# Fitting a minibinder to a helical face of a DUF3006 protein

The surface this binder covers is a helical stretch near the C-terminus of a DUF3006 domain-containing protein from Selenomonadales. At one end, small alanines lie among charged side chains. Leucines, an isoleucine and a valine make a greasy middle, and the far end turns polar again. An 87-residue minibinder lays two helices against this face.

Every structure and outcome here is a computed prediction, and none comes from a binding measurement.

Target sequence: MKVRAVIDRFEGSKAVLLVGEDETQVSWPCCSLPGEAAEGDILQITLQVDQQATSAARLEAENLLKEIVKRNQES

Starting binder sequence: NMNEIVDIHIVIAVYRRVAELAAEYLGMELLEFRYDSEERIIYVRVRDKDKILRVEIDLRGGSVTRADLERHAENLVNALIAFKRAN

Modelled complex:
């Protein structure tokens, strides 16, 4: 998913972004911007689900539950 | 491995899924899973029939290692099992 935003202004360690067609105001960490980003710059924000990390976390949770239940039953 | 620090985003994802799966396994309803990043506490609420259990996972000790992840998950699941058995 791609969303356009503009950097409205900096406020300390945060940047105020105006996001999308609705111009939603979002407080964004300056450390999470491109190093040369400036007030008035236009950003293209790309969002996607990290399917690999999500699937790995799900598998780990399943394995943990199985092992914990097994240990509980064996004691 | 067990001293490996786990990324907080993964920690939250794993614990949410553990809570979901454990509640499903025990026939309970997961009412709340919420991480408060300022307190560094995860709040979990489950319902079994007309009773509610609240469990807190305290992450204030610092970085979460693989060993910590497993320990907190075991404490959570065992708390839910004990709650089911008492009800």
């Amino acid at each position: 998913m791609k969303v356009r935003a503009v950097i409205d202004r900096f406020e300390g360690s945060k940047a105020v972004l105006l996001v999308g067609e609705d111009e939603t105001q979002v407080s964004w960490p300056c450390c999470s911007l491109p190093g040369e980003a400036a007030e008035g710059d236009i950003l293209q924000i790309t969002l996607q689900v990290d399917q690999q990390a999500t699937s790995a976390a799900r598998l780990e949770a399943e394995n943990l539950l199985k092992e914990i239940v097994k240990r509980n039953q064996e004691s | 491995n067990m001293n490996e620090i786990v990324d907080i985003h993964i920690v939250i994802a794993v614990y949410r899924r553990v809570a979901e799966l454990a509640a499903e396994y025990l026939g309970m309803e997961l009412l709340e899973f919420r991480y408060d990043s300022e307190e560094r506490i995860i709040y979990v609420r489950v319902r079994d029939k007309d009773k509610i259990l609240r469990v807190e996972i305290d992450l204030r000790g610092g970085s979460v290692t693989r060993a910590d992840l497993e320990r907190h998950a075991e404490n959570l699941v065992n708390a839910l099992i004990a709650f089911k058995r008492a009800n």

Each round makes one or two mutations in the binder and compares the variant with the reference, the best design up to that point. The starting binder is the first reference.

## Round 1: Val18 and Ala22

The binder's first helix takes methionine in place of Val18 and valine in place of Ala22. Val18 rests on the target's Ala61, while Ala22 only grazes its Leu65.

Predicted affinity is about the same, so the reference stays. Met18 reaches target Ala61, Leu64 and Leu65, and the binder's Val22 and Leu21 also settle against Leu65. Elsewhere, binder Ile81 loses touch with target Asn72. The extra hydrophobic contact brings no clear net benefit.

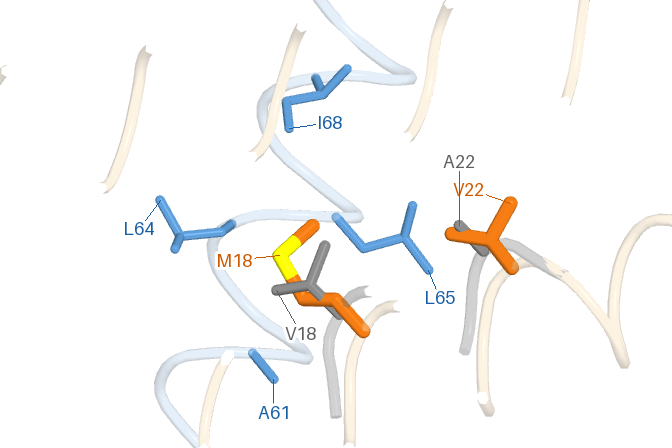
Methionine in place of Val18 and valine in place of Ala22, with old side chains in gray, new ones in orange, and target Ala61, Leu64, Leu65 and Ile68 in blue. In every panel, a dashed line is a polar contact in that particular model; the text follows the consensus of the predictions, so the two can differ.

## Round 2: Ala13 and Leu21

This variant has leucine in place of Ala13 and tyrosine in place of Leu21, both on the first helix. Ala13 brushes target Ala57, and Leu21 lies against target Ala61 and Glu62.

The modelled interface deteriorates, and both mutations are dropped. The variant cannot be placed on the target with confidence, so there are no new contacts to interpret. Crowding by the larger side chains is plausible, but neither can be singled out.

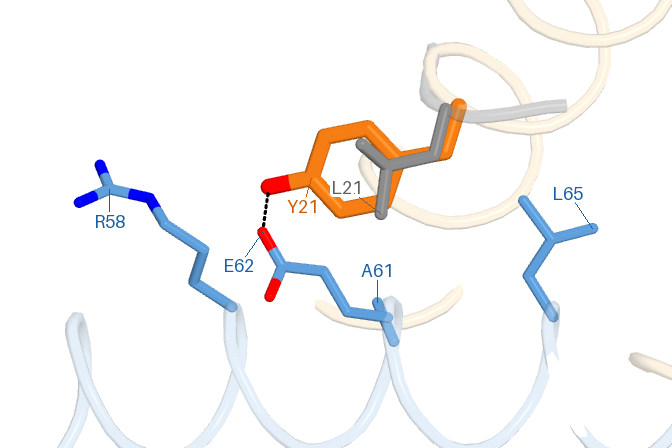
Tyrosine in place of Leu21, with target Arg58, Ala61, Glu62 and Leu65.

## Round 3: Arg17

Next comes isoleucine in place of Arg17. This first-helix arginine touches target Arg58 and Ala61, which puts two positive charges close together.

Predicted affinity is higher, and the variant becomes the reference. Ile17 keeps both contacts and adds target Ala57. The likely benefit is relief from charge repulsion, with a nonpolar side chain that can still lie along the hydrocarbon stem of the target's arginine.

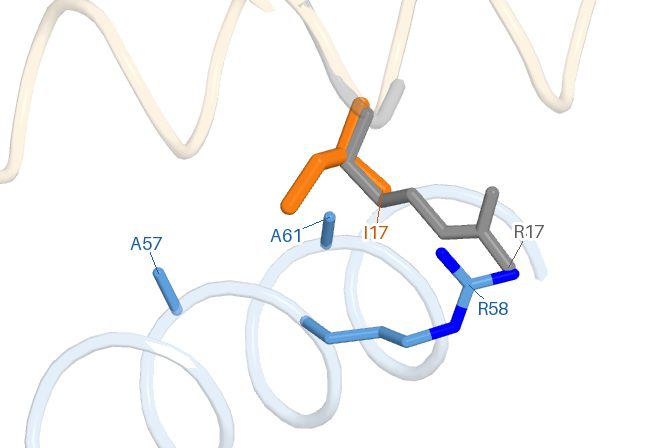
Isoleucine in place of Arg17, with target Ala57, Arg58 and Ala61.

## Round 4: Arg66

The second helix receives lysine in place of Arg66, which forms a salt bridge with target Glu60.

The modelled interface holds level, and the reference keeps its arginine. Lys66 hardly reaches target Glu60, which now has the binder's negatively charged Glu70 nearby. The salt bridge appears to contribute little, as is common for ion pairs open to water.

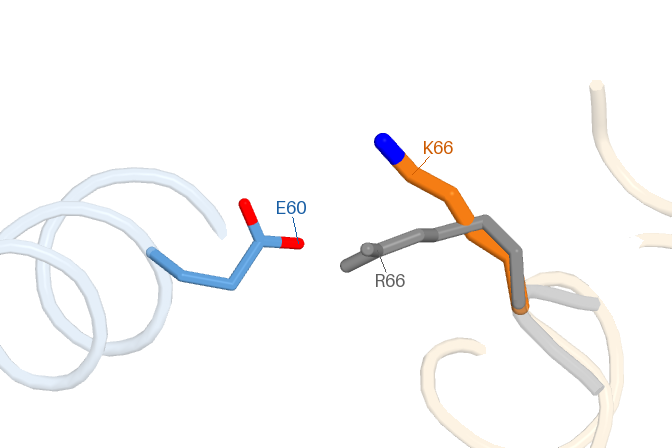
Lysine in place of Arg66, with target Glu60.

## Round 5: Ile17

Here the binder has glutamate in place of Ile17, whose side chain covers target Ala57, Arg58 and Ala61.

There is little change in predicted affinity, and Ile17 stays. Glu17 gives up target Ala57 but keeps the other contacts and forms a salt bridge with Arg58. A hydrogen bond from binder Tyr25 to target Gln73 disappears. That such different residues do equally well suggests that removing the positive charge was the main gain in round 3.

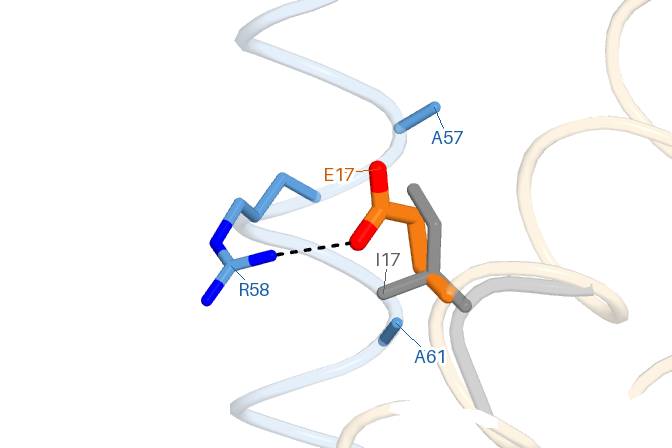
Glutamate in place of Ile17, with target Ala57, Arg58 and Ala61.

## Round 6: Ile17 and Glu74

Glutamine in place of Ile17 comes with leucine in place of Glu74. Ile17 sits on target Ala57, Arg58 and Ala61. Glu74, on the second helix, leans on target Ile68 and makes a salt bridge with target Arg71.

The pair gives lower predicted affinity and is set aside. Gln17 hydrogen-bonds to target Arg58 and keeps Ala61 but leaves Ala57, while Leu74 retains only target Ile68. Binder Tyr25 again loses its bond to target Gln73. Since round 5 tolerates similar losses on the first helix, the missing salt bridge to Arg71 is a reasonable suspect, though it is not tested alone.

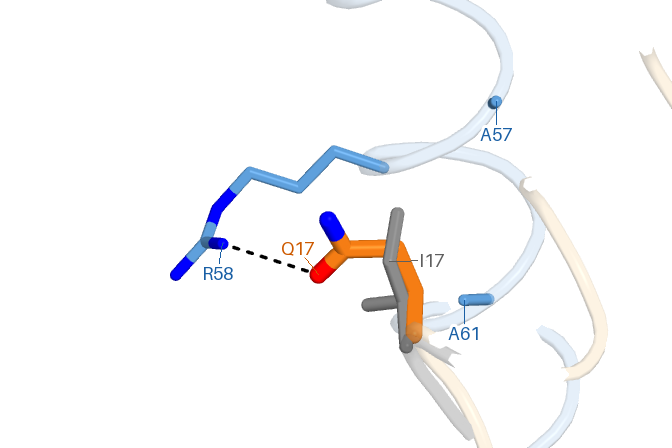
Glutamine in place of Ile17, with target Ala57, Arg58 and Ala61.

## Round 7: Ile10

Early in the first helix, the mutation is tyrosine in place of Ile10, a residue with no consistent target contact.

The modelled interface improves, and Tyr10 joins Ile17 in the reference. The tyrosine lies against target Ala56, Ala57 and Glu60, hydrogen-bonding to Glu60 and to the backbone of Ala56. Its long ring and polar tip probably bridge a gap that isoleucine cannot.

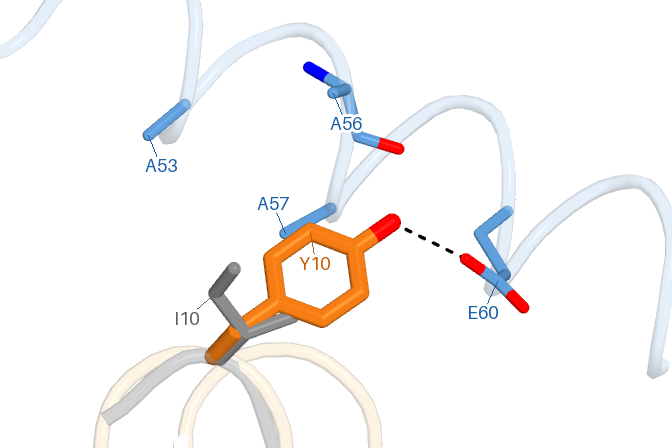
Tyrosine in place of Ile10, with target Ala53, Ala56, Ala57 and Glu60.

## Round 8: Val14 and Val18

This round puts methionine in place of Val14 and glutamate in place of Val18. Both first-helix valines touch target Ala61, and Val14 also meets target Ala57 and Glu60.

Predicted affinity hardly moves, so neither is kept. Met14 trades target Glu60 for Leu64. Glu18 touches target Ala61 and Leu65 and hydrogen-bonds to the latter's backbone, while binder Glu70 ends up near the like charge of target Glu60. The cost of putting a charge on a greasy surface may offset the added contacts.

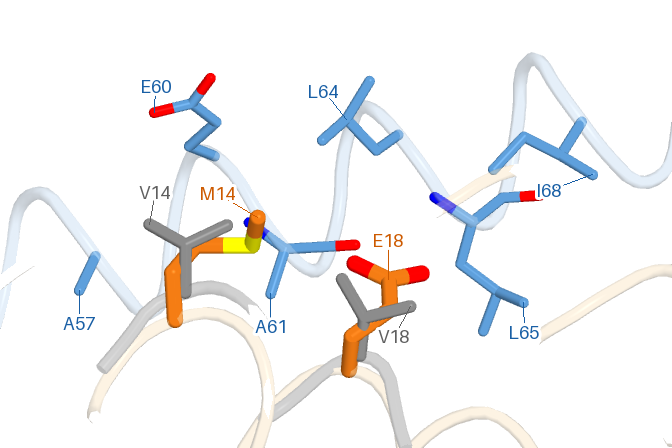
Methionine in place of Val14 and glutamate in place of Val18, with target Ala57, Glu60, Ala61, Leu64, Leu65 and Ile68.

## Round 9: Tyr25

Farther along the first helix comes leucine in place of Tyr25, which rests against target Val69.

The modelled interface is about as good as before, and Tyr25 remains. Leu25 only skims target Val69, and binder Leu21 slips off target Ala61. This edge of the interface seems able to spare some contact.

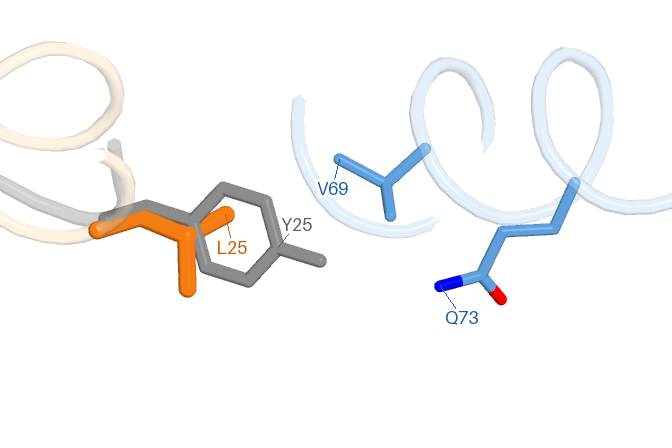
Leucine in place of Tyr25, with target Val69 and Gln73.

## Round 10: Met28

A binder loop takes leucine in place of Met28, which has no lasting contact with the target.

Predicted affinity is essentially unchanged, and the reference stands. Leu28 does not engage the target either, which probably explains why this conservative swap matters so little.

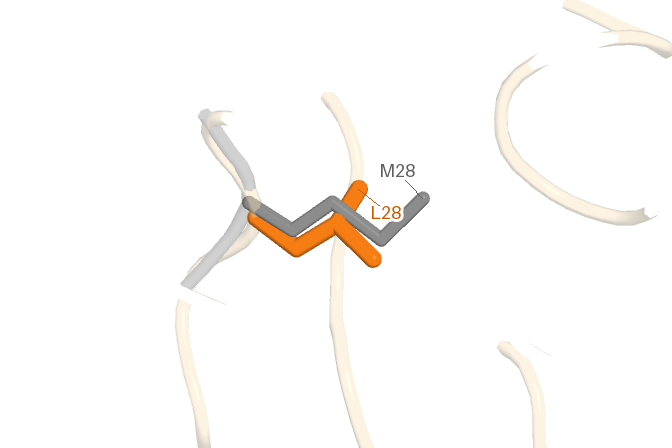
Leucine in place of Met28, with no target residue near enough to show.

## Round 11: Tyr10

The variant carries histidine in place of Tyr10. The tyrosine contacts target Ala56, Ala57 and Glu60, with hydrogen bonds to the Ala56 backbone and to Glu60.

The two designs are roughly tied in predicted affinity, so tyrosine stays. His10 keeps target Ala57 and the hydrogen bond to Glu60 but loses Ala56, and binder Leu21 loses target Ala61. A ring that can donate a hydrogen bond to the target's glutamate may be all this position needs.

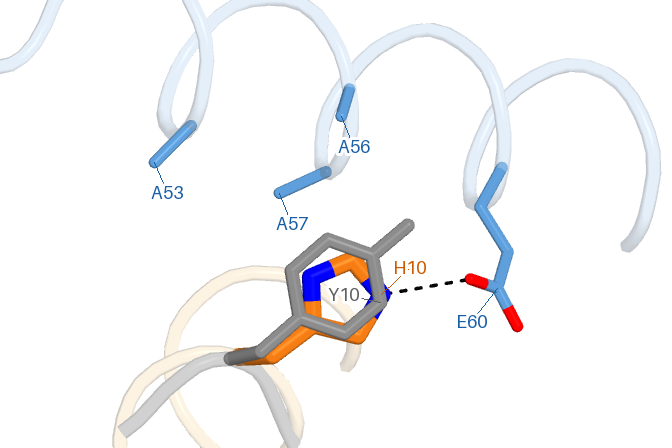
Histidine in place of Tyr10, with target Ala53, Ala56, Ala57 and Glu60.

## Round 12: Glu70

On the second helix, the change is valine in place of Glu70, which lies against target Leu64.

The modelled interface neither improves nor deteriorates appreciably, and Glu70 is retained. Val70 touches the same leucine, so the carbon portion of glutamate apparently serves as well as a small hydrophobic side chain.

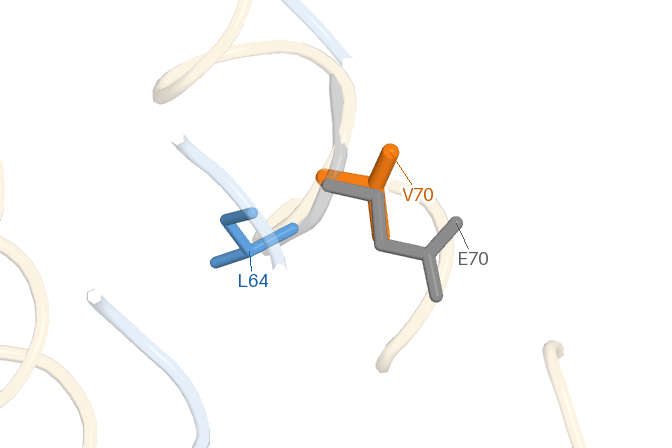
Valine in place of Glu70, with target Leu64.

## Round 13: Leu21 and Ile81

Each helix gets a mutation: phenylalanine in place of Leu21 and histidine in place of Ile81. Leu21 contacts target Ala61 and Glu62, and Ile81 contacts target Asn72.

Predicted affinity is far lower, and the reference is left as it was. Phe21 meets target Leu65 instead of the leucine's partners, His81 finds no stable contact, and binder Arg85 loses its hydrogen bond to target Asn72. Together with round 2, this suggests that an aromatic ring fits poorly at position 21. Both rounds include a second mutation, however, and the disruption around Asn72 could also be responsible here.

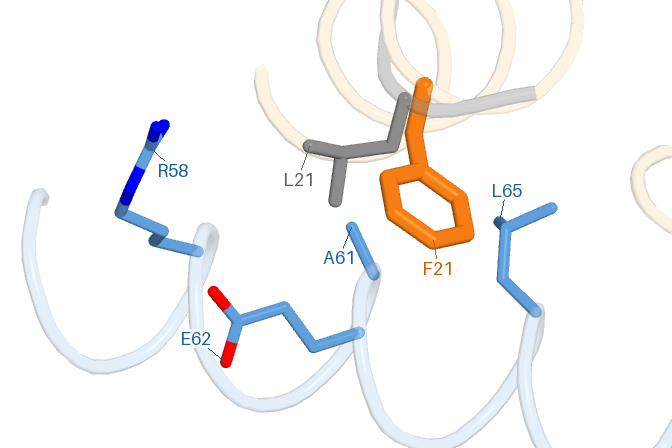
Phenylalanine in place of Leu21, with target Arg58, Ala61, Glu62 and Leu65.

## Round 14: Ile17

Leucine in place of Ile17 moves the branch point of the side chain that covers target Ala57, Arg58 and Ala61.

The result is a similar predicted affinity, and leucine is not adopted. Leu17 holds target Ala57 and Arg58 but lets go of Ala61. The exact branching seems unimportant here.

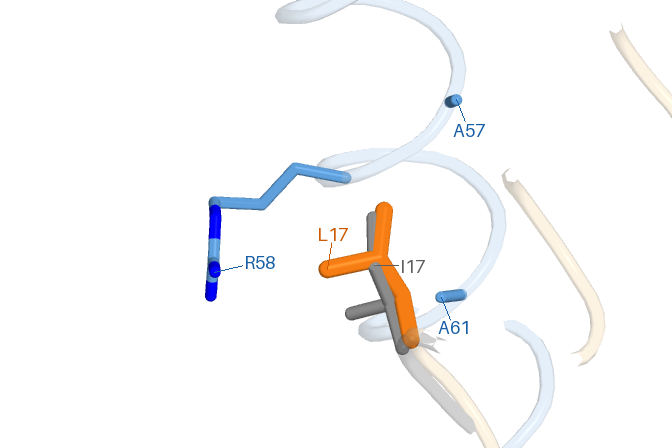
Leucine in place of Ile17, with target Ala57, Arg58 and Ala61.

## Round 15: Arg66

Lysine in place of Arg66 returns, now with Tyr10 in the binder. The arginine's salt-bridge partner, target Glu60, also accepts a hydrogen bond from that tyrosine.

The modelled interface fares much the same, and Arg66 stays. Lys66 makes only glancing contact with the glutamate, supporting the inference from round 4 that this salt bridge is dispensable.

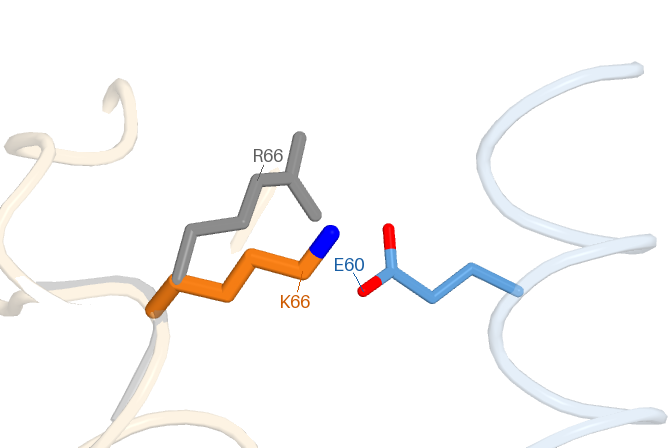
Lysine in place of Arg66, beside target Glu60.

## Round 16: Ile17 and Val18

Neighboring positions change together, with phenylalanine in place of Ile17 and leucine in place of Val18. Ile17 touches target Ala57, Arg58 and Ala61, while Val18 touches only Ala61.

The modelled interface improves, and both mutations enter the reference. Phe17 spreads over target Thr54, Ala57 and Arg58, and Leu18 spans target Ala61 and Leu65. Binder Ala73 takes over from Glu70 against target Leu64. The pair probably covers the helix more fully, but neither mutation can be credited alone. Methionine and glutamate at position 18 also reach Leu65, in variants that show no gain.

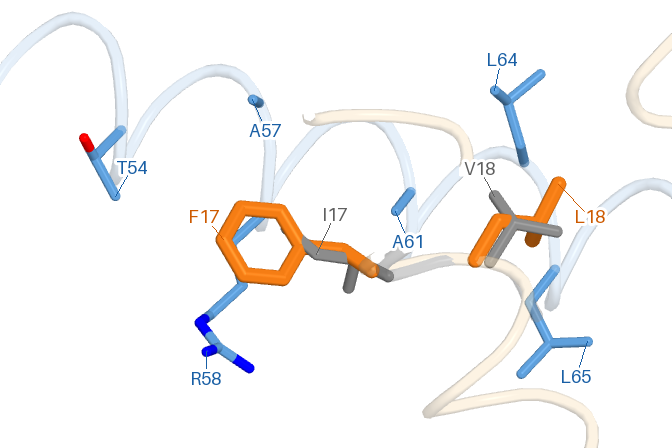
Phenylalanine in place of Ile17 and leucine in place of Val18, with target Thr54, Ala57, Arg58, Ala61, Leu64 and Leu65.

## What this target wants from a binder

The best design overall is the round 16 variant, which differs from the start by Tyr10, Phe17 and Leu18. Its predicted affinity is far higher than the starting binder's, and its interface is modelled with confidence.

Final binder sequence: NMNEIVDIHYVIAVYRFLAELAAEYLGMELLEFRYDSEERIIYVRVRDKDKILRVEIDLRGGSVTRADLERHAENLVNALIAFKRAN

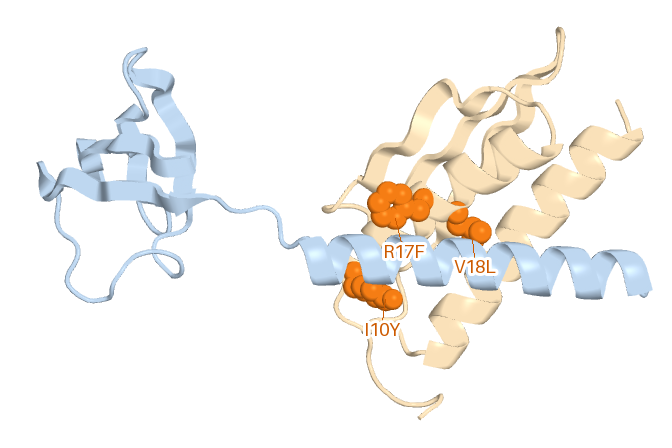
The whole final complex, with the target in pale blue, the binder in pale orange and the side chains that differ from the start as orange spheres.

The predictions favor a first helix that covers the target's alanine-rich patch and extends onto its leucines. Binder position 10 suits a ring that can hydrogen-bond to target Glu60, either tyrosine or histidine. Position 17 accepts a hydrophobic or acidic side chain, and the best combination tried is phenylalanine there with leucine at 18. The binder's Val14 and Leu21 complete the nonpolar strip around target Ala61.

On the second helix, the favored design sets Ala73 and Val77 against the target's greasy Leu64, Leu65 and Ile68. Binder Glu74 pairs with target Arg71, while binder Asn78, Ile81 and Arg85 surround target Asn72. None of these binder residues is varied alone, so their individual worth is uncertain. Binder positions 25, 28, 66 and 70 tolerate the substitutions tried without gaining from them.

The clearest thing to avoid is a positive charge at binder position 17, beside target Arg58. More tentatively, since the evidence comes from paired mutations, the predictions favor keeping aromatic rings out of position 21 and preserving the polar links to target Arg71 and Asn72.